# Shaping a minibinder for an Enterococcus WxL protein

The target is a WxL domain-containing protein from Enterococcus, possibly a single domain of it. Its site combines a glycine-rich loop, a nearby lysine, and a stretch of strands bearing both hydrophobic and polar side chains.

Target sequence: MLFSTVMLGSVNTFAATTPDPSTAETPVTAKLTIPNPTKPTPPTGSEGGGDKEEPITGGFGIAYTPASLSGTADLKTTGNQEISLSHPVSTGTPAVTKYNVGVQDKTRKKDQNWQLKASLSWTGDTNNYMAGTSIKTTDGTVKENIAGVLQTANPSEVSAANTELSIGDTEVEVMNAINGQTMNGVYNYQFQNPKLSIPDVTKVSAGDYTGKINWNLSTTP

Starting design, a 92-residue minibinder: SLYDFVLAAADYVLKNDPNPEPGLPLLYFFLGIVSSEIDRREAENRERRERGEEDEESEADAEETARMRAEFEDFKAKLAGILREWQARVAQ

The binder's helix 2 meets the target's loop around Ser46, while helix 3 lies against the target's strands and connecting turn, from Glu144 to Gln151. All structures and binding changes here are computed predictions, not experimental observations.

## The contact faces of helices 2 and 3

How does p.Gly32Thr + p.Ser35Asn + p.Gln87Glu compare with the starting design?

It ranks higher and becomes the running best. On helix 2, Thr32 rests against the target's Gly45 and Ser46, which glycine only grazed, and Asn35 keeps serine's hydrogen bond to Ser46 while also bonding to Glu47. On helix 3, Glu87 replaces a glancing contact with packing and a backbone hydrogen bond at the target's Ala147. The binder's Ala77 also gains a hydrogen bond from its backbone to the target's Gln151. Any of these substitutions could be responsible.

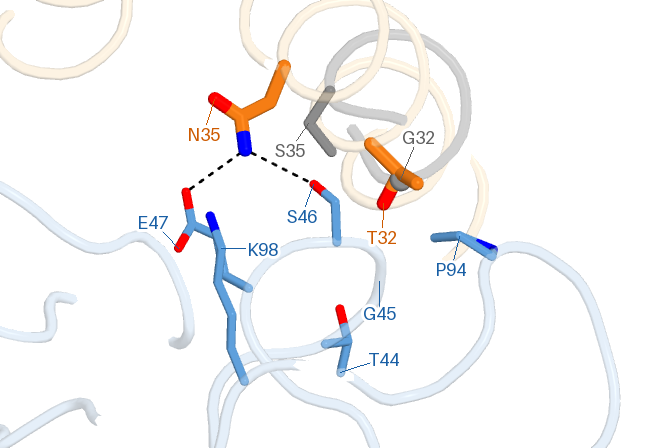
The substitutions p.Gly32Thr + p.Ser35Asn, with old side chains gray, new ones orange, and target residues including Gly45, Ser46 and Glu47 blue. Here and below, any dashes link polar atoms that lie close in one sampled model; the description keeps to bonds found in a majority of the models.

What does p.Ala77Tyr do on helix 3?

Computed binding goes down, so alanine stays. The backbone hydrogen bond to the target's Gln151 gives way to a faint contact, and the binder's Thr32 loses its packing against the target's Ser46. The bulky ring may shift the helix while offering little in return.

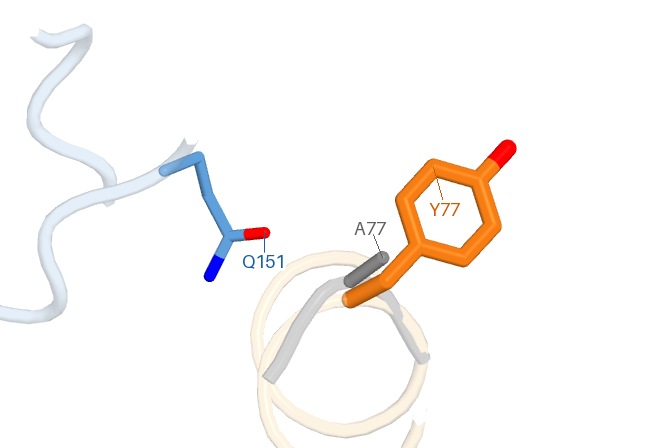
The substitution p.Ala77Tyr beside the target's Gln151.

How does p.Asn35His fare?

This mutant ranks lower and is set aside. Histidine hydrogen-bonds to the target's Glu47 and lies against it, but loses asparagine's bond to Ser46. The binder's Lys76 also loses a hydrogen bond to the target's Leu150 backbone. A compact amide seems better shaped to bridge the neighbouring loop residues.

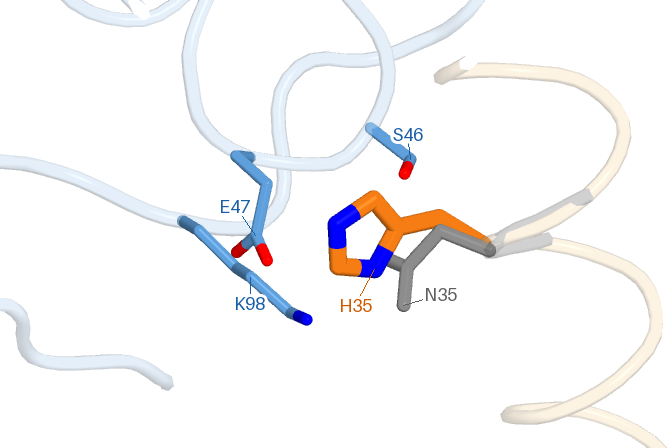
The substitution p.Asn35His with the target's Ser46, Glu47 and Lys98.

What follows from p.Pro25Ala on helix 2?

It is predicted to be helpful and joins the running best. Neither residue touches the target steadily, and the binder's Thr32 loses its packing against the target's Ser46, so the contacts do not explain the gain. Alanine may simply suit the local helical backbone better.

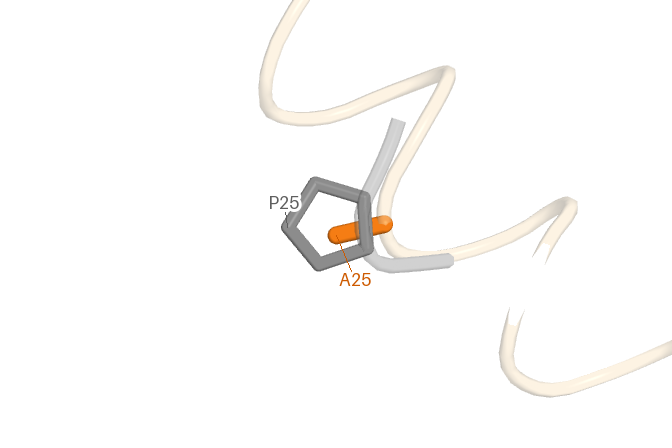
The substitution p.Pro25Ala, with no target residue near enough to draw.

## The polar contacts

Where does p.Asn35Glu + p.Glu87Val rank?

It ranks far lower than the running best, and no reliable bound arrangement emerges. Glutamate would put a negative charge where Asn35 bonds to the target's Ser46 and acidic Glu47. Valine's side chain cannot reproduce Glu87's hydrogen bond to the target's Ala147 backbone. Either could be costly, and neither is kept.

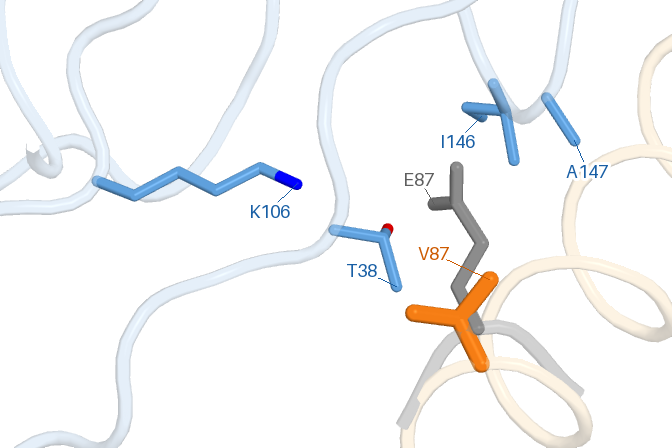
The substitution p.Glu87Val, overlaid on the earlier design's pose, near the target's Thr38, Lys106, Ile146 and Ala147.

What is the effect of p.Asp39Glu on helix 2?

Predicted affinity is much lower, so aspartate remains. Asp39 forms a salt bridge with the target's Lys98, whereas the mutant cannot be placed on the target with confidence. Since the charge is unchanged, the longer side chain is the likely problem: a salt bridge depends on geometry too.

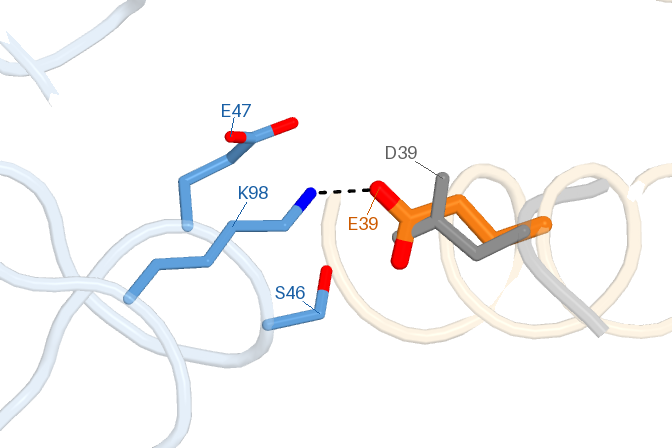
The substitution p.Asp39Glu with the target's Ser46, Glu47 and Lys98.

## The strands and their turn

What happens with p.Tyr28Ile + p.Ala80Trp + p.Leu83Gly?

Computed binding falls sharply, and the mutant, whose position on the target is uncertain, is dropped. In the running best, Tyr28 on helix 2 hydrogen-bonds to the target's Ala147 backbone. On helix 3, Ala80 sits against the target's Ile146 and Gln151, and Leu83 against Ala147 and Val149. Isoleucine lacks tyrosine's hydroxyl, tryptophan may crowd the strands, and glycine removes a hydrophobic side chain. Their effects cannot be separated.

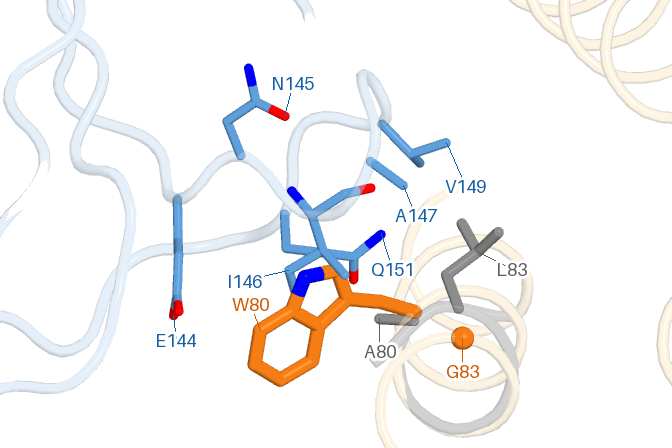
The substitutions p.Ala80Trp + p.Leu83Gly, overlaid on the earlier design's pose, with target residues including Ile146, Ala147, Val149 and Gln151.

How does p.Ala80Leu + p.Leu83Phe compare?

The pair is predicted to weaken binding greatly and is not kept. No trustworthy complex shows what replaces the packing of Ala80 and Leu83 against the strands. Both positions stay hydrophobic but grow, which suggests a limit on space at one or both.

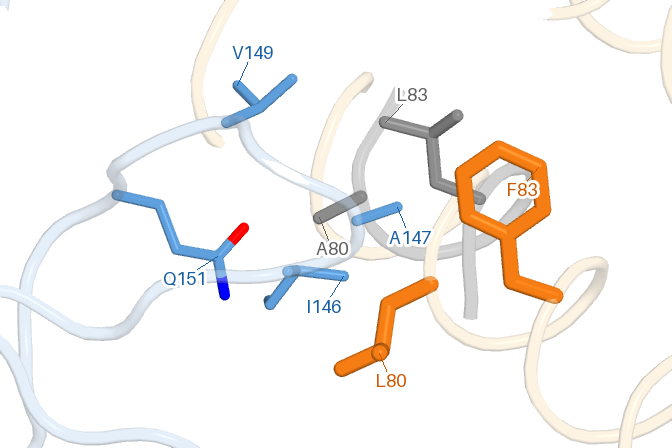
The substitutions p.Ala80Leu + p.Leu83Phe with the target's Ile146, Ala147, Val149 and Gln151.

What comes of p.Tyr28Ile + p.Ala77Glu + p.Arg84Phe?

This mutant ranks far lower, leaving the running best unchanged, and its contacts cannot be assigned. Arg84 on helix 3 normally forms a salt bridge with the target's Glu144 and leans on Ile146; phenylalanine might pack but cannot pair with a charge. Tyr28's hydroxyl is again removed, and position 77 gains an acid near the target's Gln151. Each could contribute.

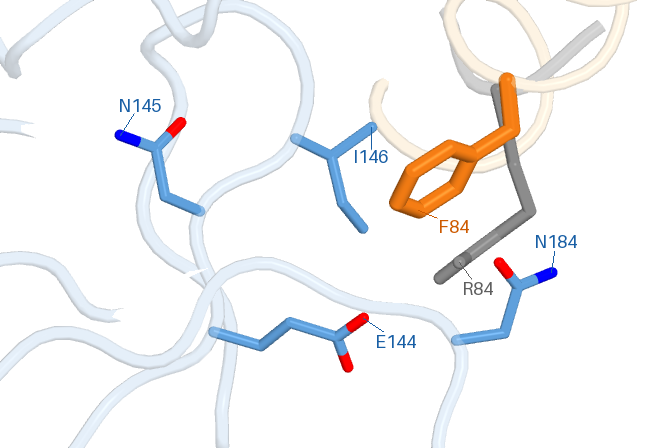
The substitution p.Arg84Phe, overlaid on the earlier design's pose, near the target's Glu144, Asn145, Ile146 and Asn184.

What does p.Ala80Val + p.Trp86Tyr do?

It is predicted to be very harmful and is discarded, with no dependable fit to inspect. Trp86 on helix 3 only brushes the target's Ala147, while Ala80 nestles against Ile146 and Gln151. Branched valine may fit poorly there, although replacing tryptophan could also disturb the binder's own fold.

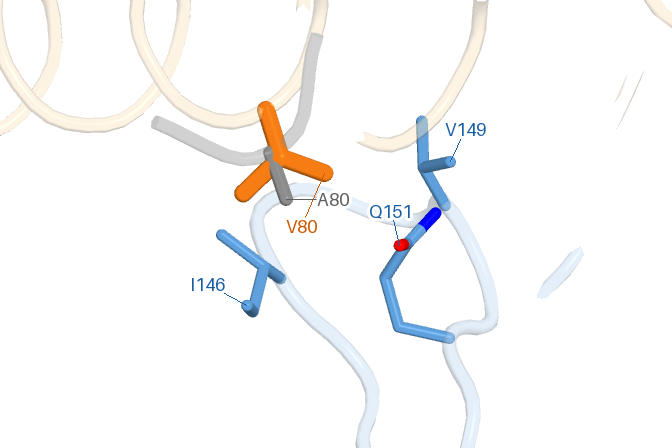
The substitution p.Ala80Val with the target's Ile146, Val149 and Gln151.

## Across the loop and strands

How does p.Asn35Gln affect the design?

Computed binding goes down steeply, and Asn35 stays. Glutamine lies against the target's Glu47 but loses the hydrogen bonds to Ser46 and Glu47. The binder's Lys76 also loses its bond to the target's Leu150 backbone. The extra methylene probably carries the amide past its partners.

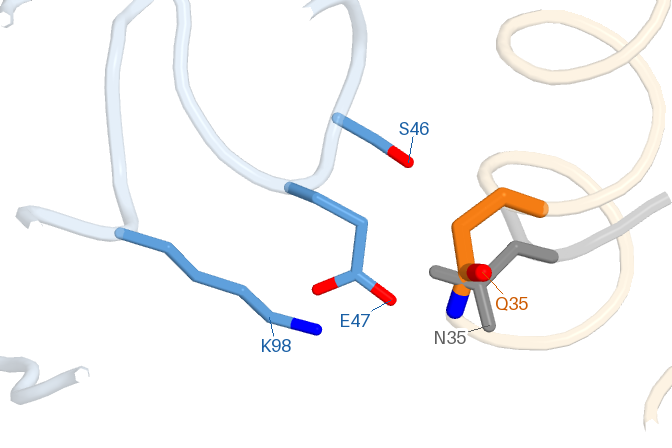
The substitution p.Asn35Gln with the target's Ser46, Glu47 and Lys98.

Where does p.Asn35Tyr + p.Ala80Phe stand?

Its predicted affinity is far lower, so neither substitution carries forward. The bound arrangement is unresolved, but aromatic rings replace both the amide that bonds to the target's Ser46 and Glu47 and the methyl facing Ile146 and Gln151. Crowding is plausible at either place.

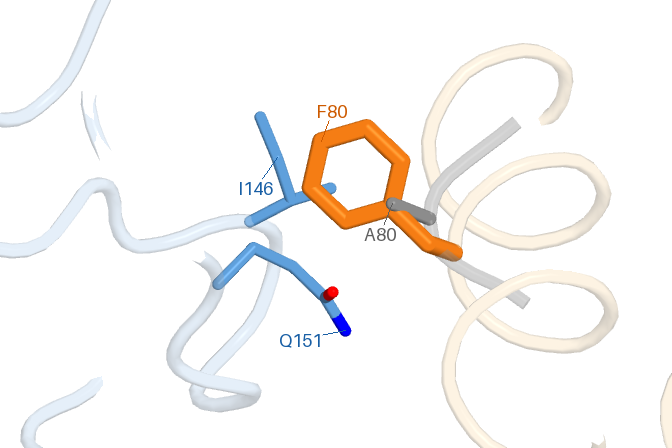
The substitution p.Ala80Phe beside the target's Ile146 and Gln151.

And what of p.Ala80Phe + p.Glu87Gln?

It too ranks far lower and is dropped, lacking a convincing placement. Gln87 restores the starting residue, which only skimmed the target's Ala147 where Glu87 hydrogen-bonds. Every mutant that enlarges Ala80 has fared much worse, suggesting tight space against the strands, though each also carries another substitution.

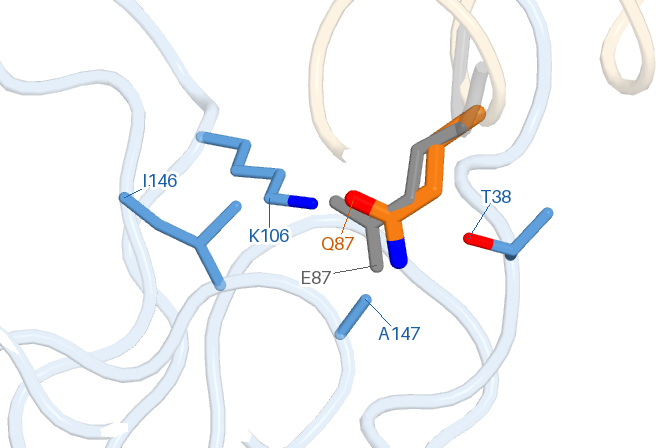
The substitution p.Glu87Gln, overlaid on the earlier design's pose, near the target's Thr38, Lys106, Ile146 and Ala147.

What results from p.Lys76Leu on helix 3?

It is predicted to weaken binding, so lysine is retained. Leucine keeps the hydrogen bond from its own backbone to the target's Gln151, but loses lysine's packing against Val149 and bond to the Leu150 backbone. Elsewhere, the binder's Tyr28, Leu83 and Trp86 gain packing against the target's Val149, Ile146 and Ala147 respectively, while Ala80 loses it against Ile146. These shifts apparently cannot replace a long side chain with a polar tip.

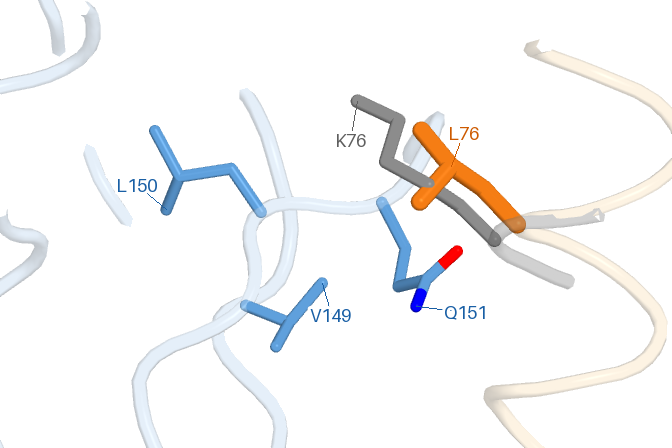
The substitution p.Lys76Leu with the target's Val149, Leu150 and Gln151.

How does p.Leu26Ala + p.Thr32Asp on helix 2 fare?

Computed binding goes up greatly, making this mutant the running best. Asp32 keeps threonine's packing against the target's Gly45 and adds hydrogen bonds to the backbone and side chain of Ser46. The binder's Asn35 gains packing against the target's Glu47, while Ala80 loses it against Ile146. A short carboxylate is well suited to accepting bonds from a backbone NH and a hydroxyl, which may explain the gain. Position 26 makes no steady target contact before or after, but an indirect contribution cannot be excluded.

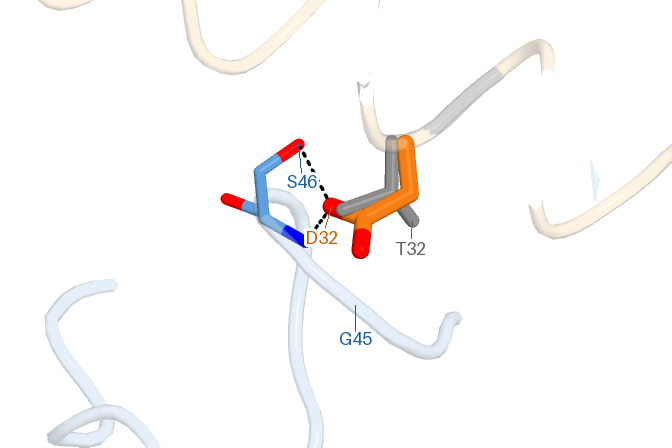
The substitution p.Thr32Asp beside the target's Gly45 and Ser46.

## The whole interface

The best design overall carries p.Pro25Ala + p.Leu26Ala + p.Gly32Asp + p.Ser35Asn + p.Gln87Glu. It ranks far higher than the start, and its interface is predicted with confidence.

Final sequence: SLYDFVLAAADYVLKNDPNPEPGLAALYFFLDIVNSEIDRREAENRERRERGEEDEESEADAEETARMRAEFEDFKAKLAGILREWEARVAQ

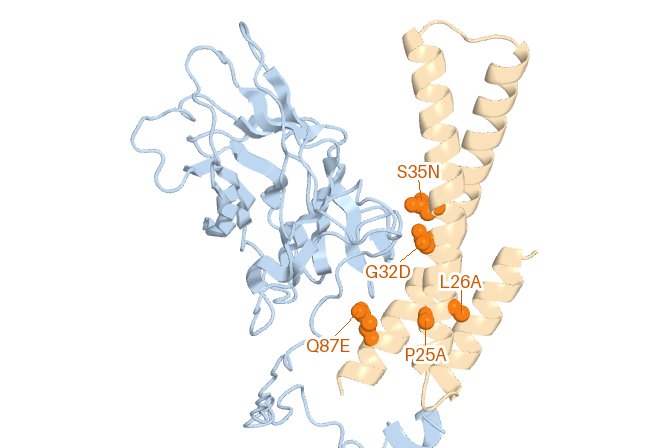
The final complex, with the target pale blue, the binder pale orange, and side chains that differ from the start as orange spheres.

On helix 2, the predictions favor short polar side chains: Asp32 at the target's Gly45 and Ser46, Asn35 bridging Ser46 and Glu47, and Asp39 paired with Lys98. Away from the contacts, they prefer alanine to proline at position 25.

Along the strands, they favor close packing bordered by polar bonds. The binder's Leu31 and Leu83 cover the target's Val149, and small Ala80 fits against Gln151, which also bonds to the backbones of binder residues 76 and 77. The binder's long Lys76 and Arg84 reach the target's Leu150 backbone and Glu144 respectively, while Tyr28 and Glu87 bond to the target's Ala147 backbone.

Single substitutions argue against lengthening binder residues 35 or 39, even with the same functional group, and against histidine at 35, leucine at 76 or tyrosine at 77. Combined substitutions suggest, less directly, avoiding bulk at 80 and preserving Tyr28, Leu83, Arg84 and Glu87. Across this site, predicted binding depends on a side chain's reach as well as its chemistry.